# Designing a minibinder for a methyltransferase-related protein

A tyrosine marks this site, its ring set beside a helix bearing glycines and arginines. The target is the methylated-DNA-protein-cysteine methyltransferase related protein of Pseudomonas panipatensis, and the binder is a helical protein of 75 residues. Every structure here, and every gain, loss or tie, is computed rather than measured.

Target sequence: MCQRPSPSAPSAPDRQSQQMRREAIYLALSQVPQGFVVSYGELAALAGLGRAARLVGRILGQLPEDSRLPWHRVIAAGGRISLPLGSPSGDEQRARLRAEGVRIHNDRVDIRRHGWLSNQLS

Starting binder: SESIEDDLYEVLDSLIFSIELAKRQGLVSSPEAREFVEEFEDEFEELLESTDDKSIRRAFRKAFDDILAEFFSSR

Here is the predicted structure of the unmutated complex.
Amino acid sequence: MCQRPSPSAPSAPDRQSQQMRREAIYLALSQVPQGFVVSYGELAALAGLGRAARLVGRILGQLPEDSRLPWHRVIAAGGRISLPLGSPSGDEQRARLRAEGVRIHNDRVDIRRHGWLSNQLS
Amino acid sequence: SESIEDDLYEVLDSLIFSIELAKRQGLVSSPEAREFVEEFEDEFEELLESTDDKSIRRAFRKAFDDILAEFFSSR
Repeated sequence: MCQRPSPSAPSAPDRQSQQMRREAIYLALSQVPQGFVVSYGELAALAGLGRAARLVGRILGQLPEDSRLPWHRVIAAGGRISLPLGSPSGDEQRARLRAEGVRIHNDRVDIRRHGWLSNQLS
Repeated sequence: SESIEDDLYEVLDSLIFSIELAKRQGLVSSPEAREFVEEFEDEFEELLESTDDKSIRRAFRKAFDDILAEFFSSR
């Protein structure tokens, strides 16, 4: 028998490690106050994630529809609202941000006014 | 963001988030899903063209393509 052993496939990604990452993102997200926004990268940094593990979009997309976590306060860098205009969730994000007093112009949030981490430094 | 890699990660995060929401809402095969994927691809290509680092281009192109393949293969 000349079959090679399986490549060093991960003993599948540790489910507890993935759950810890999810919980860290949830905690960080819960801290973003009304009227403020963070980028995906800032959210990952707040959660203590390294660059290789920083993609958080799947965790955000898997939040239940009735979640009270403020996923609408997460936007792309530079203030760009990247959830598609005209989609249910994209329209909801924009409506909830506007209801919180967040200024949106040309589909971008004014980060000088509403960026949470940038305003913490001042 | 401070680097081209940061910008590329932001596009990937935005894409993944949009895709997961579209899947939950039953919009995978809709014209709207195809349209927003094209918008993400256009932004992604522009960012890729702004760097001449071939290893970055190859890695991020693969990541983008893998995300789309996963999305359109799930039903």

Each variant is made from, and compared with, the best design so far, called the working design.

## The centre of the site and its rim

Q: Is Q25K a predicted upgrade over the working design?

A: No, it's a sideways move. The binder's Gln25, on helix 1, rests against target Pro88 and hydrogen-bonds to Ser89. Lysine trades these for a salt bridge with target Glu65, apparently an even exchange. Gln25 stays.

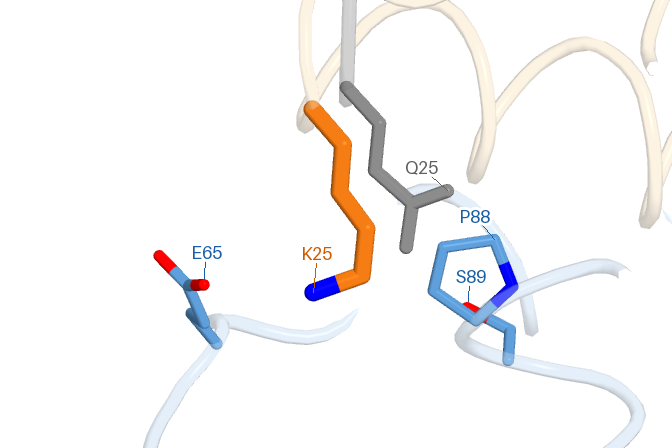
Q25K near target Glu65, Pro88 and Ser89, with the old side chain gray, the new one orange and target residues blue. These views use one predicted model apiece and draw its polar contacts as dashes; the text counts only contacts that most of the models share.

Q: Is the F17Y variant modelled as a weaker or stronger partner for the target?

A: Weaker, it appears. The binder's Phe17, on helix 1, nestles among target Tyr40, Gly57, Leu60, Gly61, Trp71 and Leu83. Tyrosine keeps this setting except for Trp71. Its hydroxyl probably suits such a nonpolar pocket poorly, and Phe17 remains.

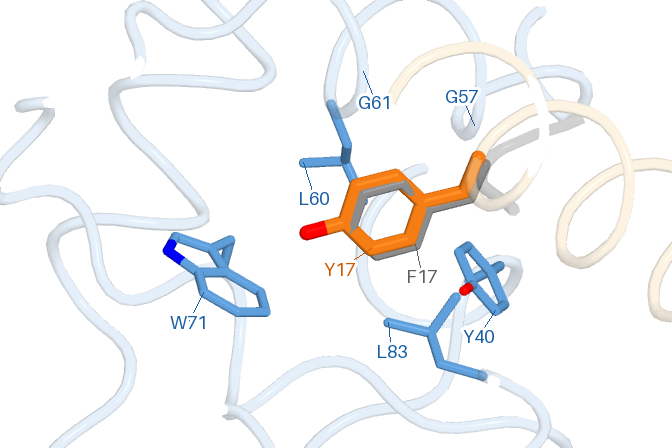
F17Y among target Tyr40, Leu60, Trp71 and Leu83.

Q: What's the verdict on F17M/R24E/E70G?

A: Very unfavourable, with far weaker predicted binding and no reliable placement on the target. The binder gives up its Phe17 ring, the Arg24 side chain that hydrogen-bonds to target Leu63's backbone, and the helix 3 Glu70 that pairs with target Arg58. Any of these could matter, so no single mutation takes the blame.

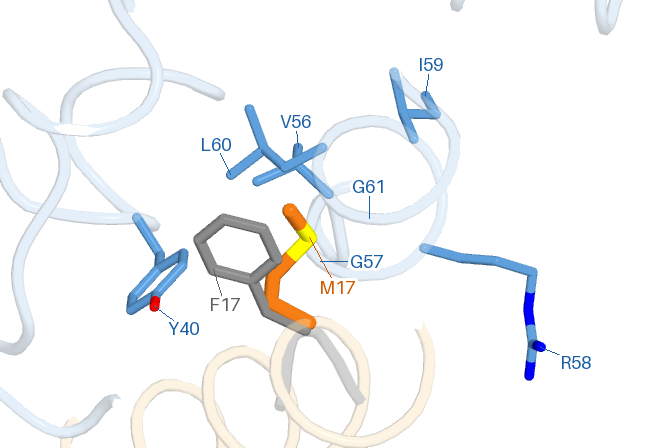
F17M near target Tyr40, Gly57, Leu60 and Gly61, with the variant laid onto the earlier design's pose.

Q: Does D13H favour or disfavour modelled binding?

A: It strongly disfavours it. The binder's Asp13, on helix 1, lies against target Tyr40, Leu55 and Val56 and hydrogen-bonds to the backbone of Val56 and Gly57. With histidine, no dependable complex emerges. The ring may be too bulky so close to the target's backbone.

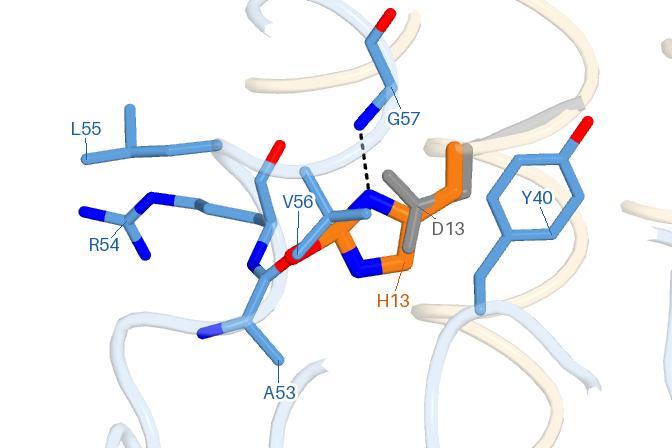
D13H beside target Tyr40, Leu55, Val56 and Gly57.

Q: Is the F17Q variant expected to bind less well than the working design?

A: Yes, far weaker binding is predicted, and the binder's position becomes uncertain. Glutamine offers a polar amide where Phe17 meets target Leu60, Trp71 and Leu83. Together with the tyrosine result, this suggests a pocket that prefers a wholly nonpolar ring.

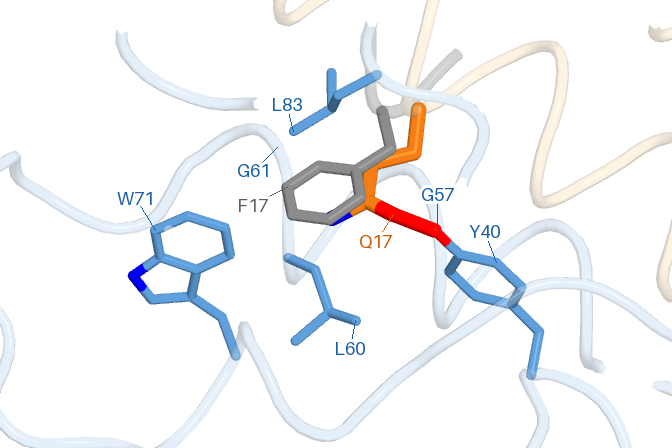
F17Q among target Tyr40, Leu60, Trp71 and Leu83.

## Polar contacts along helix 1

Q: Is L21Q expected to be an upgrade for binding?

A: Yes, it's an upgrade. The binder's Leu21 leans on target Leu83 and Ser89. Glutamine preserves that packing and adds a hydrogen bond to Ser89, a plausible source of the gain. Nearby, binder Glu20 gains a hydrogen bond to target Gln62 and stops packing against Arg58. L21Q enters the working design.

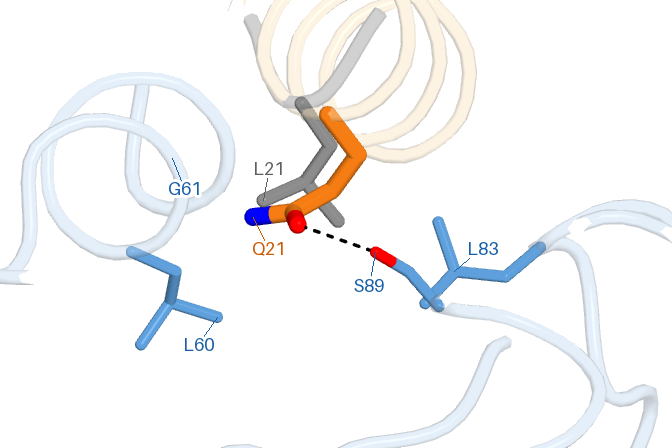
L21Q beside target Leu83 and Ser89.

Q: Is the R24N variant a weaker or stronger partner in the prediction?

A: Apparently neither. The binder's Arg24 now hydrogen-bonds to the backbone of target Gly61 and Leu63 and lies against Glu65. The shorter asparagine keeps only the Gly61 bond, so the longer reach seems to add little. Arg24 is retained.

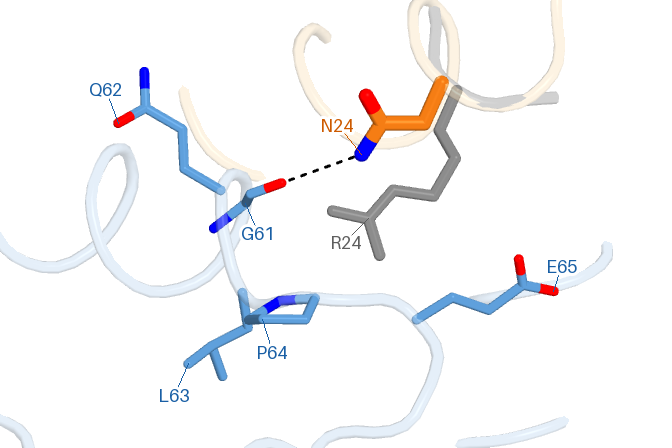
R24N near target Gly61, Leu63 and Glu65.

Q: What's the verdict on E10Y?

A: Very unfavourable: predicted binding falls sharply, and no trustworthy arrangement is found. The binder's Glu10 fits against target Tyr40 and Ala77 and hydrogen-bonds to the backbone of Gly41 and Ala77. A carboxylate is well suited to backbone NH groups, and a large neutral ring probably cannot take its place.

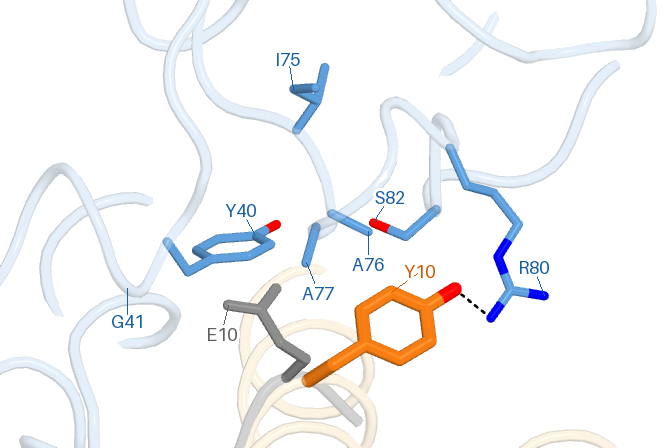
E10Y near target Tyr40, Gly41 and Ala77.

## Around the target's Ala53 and Arg54

Q: Does Y9D/R24N/F60L favour or disfavour predicted binding?

A: It strongly disfavours it. The binder's Tyr9 touches target Ala52 and Arg54 and hydrogen-bonds to Ala52's backbone, whereas aspartate forms a salt bridge with Arg54. Asn24 again keeps only its bond to target Gly61. Binder position 60, on helix 3, goes from no lasting contact to grazing Arg54. Elsewhere, binder Phe17 loses target Trp71.

R24N alone is neutral, so suspicion falls on the other mutations or the combination. F60L might disturb the binder's own packing, but that is untested.

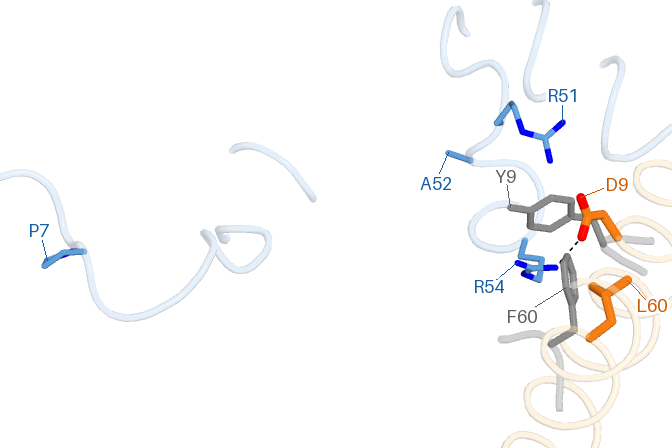
Y9D and F60L near target Arg51, Ala52 and Arg54.

Q: Is the I4V/D13A/V28L variant expected to bind less well than the working design?

A: No; better binding is predicted. Binder positions 4, on helix 1, and 28, in a loop, make no persistent target contact before or after. Ala13 gives up aspartate's backbone hydrogen bonds and sits against target Tyr40 and Ala53. Binder Leu12 and Ile16 now meet target Arg54, while Glu10 trades its backbone bond to Ala77 for one to Tyr40.

A smaller residue at 13 may let the helix settle better, though no variant isolates it. All three mutations are carried forward.

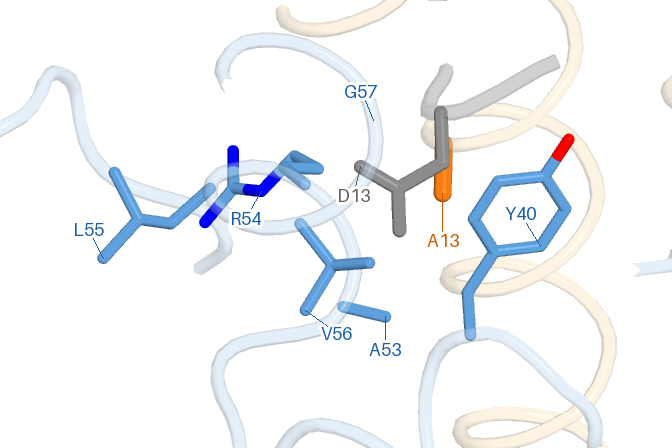
D13A beside target Tyr40, Ala53, Val56 and Gly57.

Q: Is Y9E an upgrade for computed binding?

A: Yes, it is. The binder's Tyr9 simply rests on target Arg54, while glutamate forms a salt bridge with it, although binder Glu5 loses its own to Arg51. An acid plausibly suits this positive patch. The aspartate variant makes the same pairing yet fares badly, so side-chain length or the accompanying mutations may also matter. Y9E joins the working design.

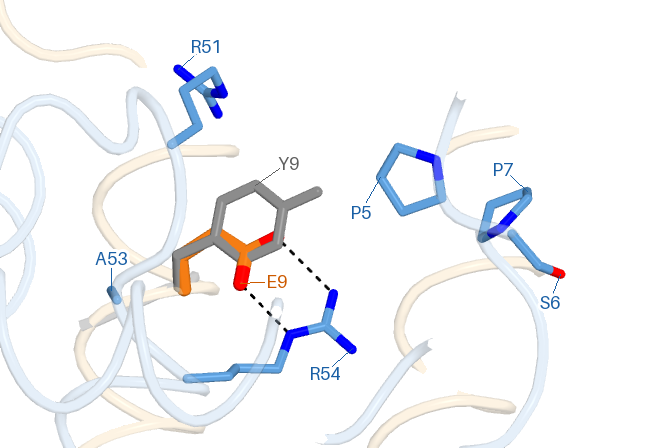
Y9E near target Arg51, Ala53 and Arg54.

Q: Is the A13L variant predicted to be a weaker or stronger partner?

A: Much weaker, it appears. Like the binder's Ala13, leucine touches target Tyr40 and Ala53, and it also reaches Arg54. The added contact does not explain the decline. Crowding is a reasonable inference, since histidine fares badly here too. Ala13 stays.

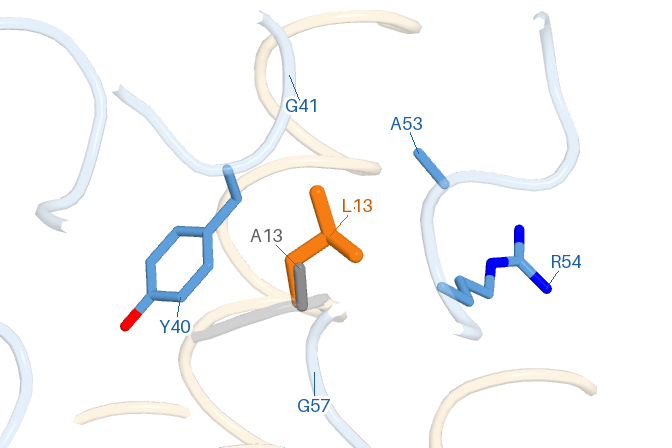
A13L beside target Tyr40, Ala53 and Arg54.

## The flanks of the interface

Q: What's the verdict on Q25R/L27E/F40H?

A: Neutral. Predicted binding is about unchanged. The binder's Arg25 keeps glutamine's hydrogen bond to target Ser89 and swaps Pro88 packing for a salt bridge with Glu65. Loop position 27 loses its faint touch on Pro88, and on helix 2, His40 only brushes target Ser82, where phenylalanine packed. Gains and losses may cancel, or each may be small. None is kept.

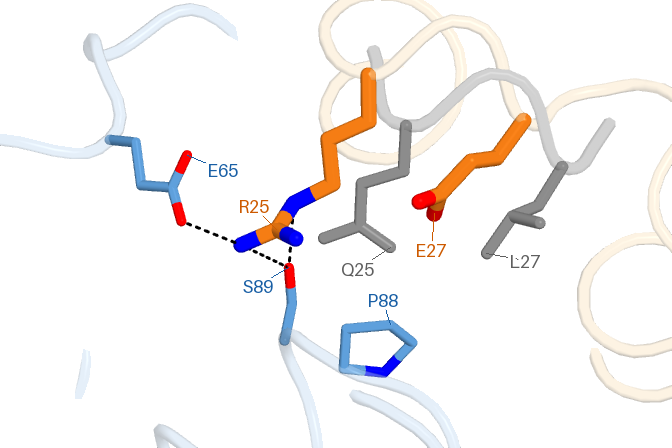
Q25R and L27E near target Glu65, Pro88 and Ser89.

Q: Does Q25A/E39I/E43V favour or disfavour modelled binding?

A: It strongly disfavours it. The binder's Ala25 no longer reaches target Pro88 or Ser89. On helix 2, Val43 loses glutamate's salt bridge with target Arg80, while position 39 stays clear of the target. Binder Ser18, Phe36 and Glu70 also lose their links to target Ser82, Pro84 and Arg58, respectively. Some new contacts form elsewhere but apparently do not compensate, and the mutations' separate effects are unknown.

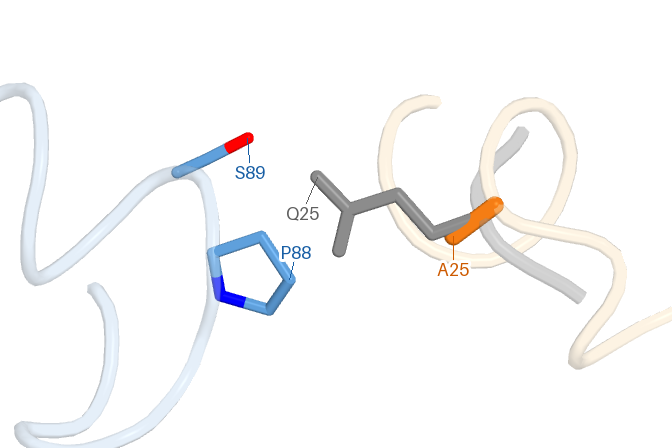
Q25A near target Pro88 and Ser89.

Q: Is the E9R variant expected to bind less well than the working design?

A: Yes, much weaker binding is predicted. The binder's Glu9 pairs with target Arg54. Arginine abandons that salt bridge and lies against target Arg51, bringing positive charges together. Lost attraction and added repulsion are the likely causes, so Glu9 remains.

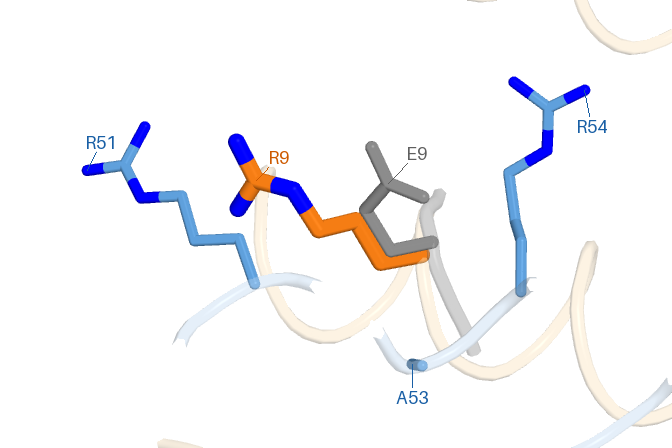
E9R near target Arg51, Ala53 and Arg54.

Q: Is L27E a predicted upgrade over the working design?

A: No, it's a sideways move. The binder's Leu27 only skims target Pro88, and glutamate makes no lasting contact. Binder Gln25 also slips off Pro88, while Glu20 regains packing on target Arg58. This loop position seems to contribute little, and Leu27 stays.

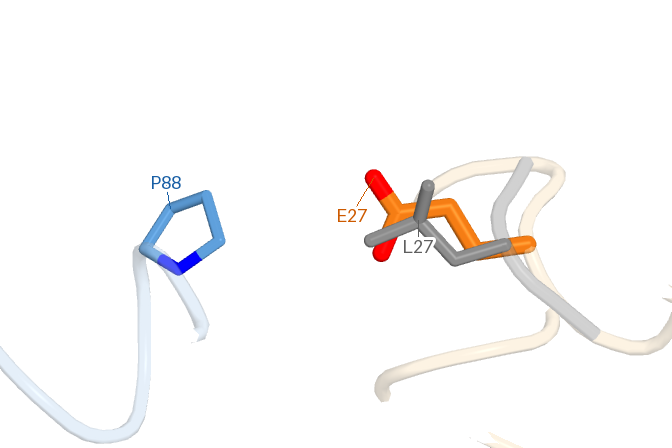
L27E near target Pro88.

## What the target wants from a binder

The best design carries I4V/Y9E/D13A/L21Q/V28L. It is predicted to bind far better than the starting binder, with a confidently modelled interface.

Final binder: SESVEDDLEEVLASLIFSIEQAKRQGLLSSPEAREFVEEFEDEFEELLESTDDKSIRRAFRKAFDDILAEFFSSR

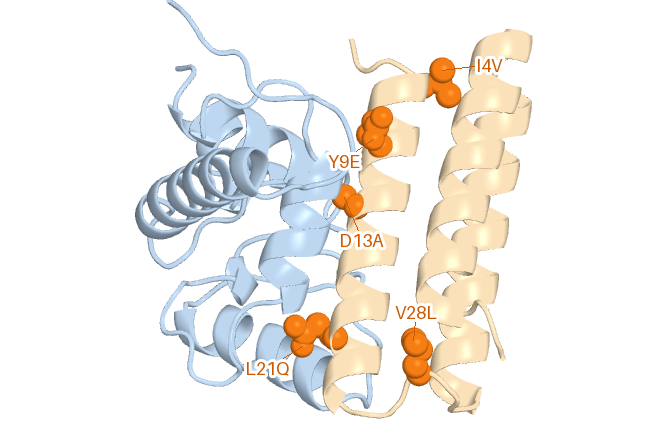
The whole final complex, with the target pale blue, the binder pale orange and side chains that differ from the start as orange spheres.

The predictions favour an interface carried mainly by binder helix 1. Position 17 wants phenylalanine in the pocket lined by target Tyr40, Leu60, Trp71 and Leu83. Position 13 appears to want a small residue such as alanine, position 10 a glutamate against the target's backbone, and position 21 a glutamine that both packs and hydrogen-bonds to target Ser89.

Around this centre, binder acids meet target arginines: Asp6 with Arg51, Glu9 with Arg54, Glu20 and Glu70 with Arg58, and Glu43 with Arg80. Of these, only Glu9 is tested on its own. Binder positions 24 and 27 look tolerant, and 25 accepts other long polar side chains.

On the binder, the predictions argue against polar groups at 17, bulk at 13, tyrosine at 10, positive charge at 9, and removing the polar side chains at 25 and 43 together.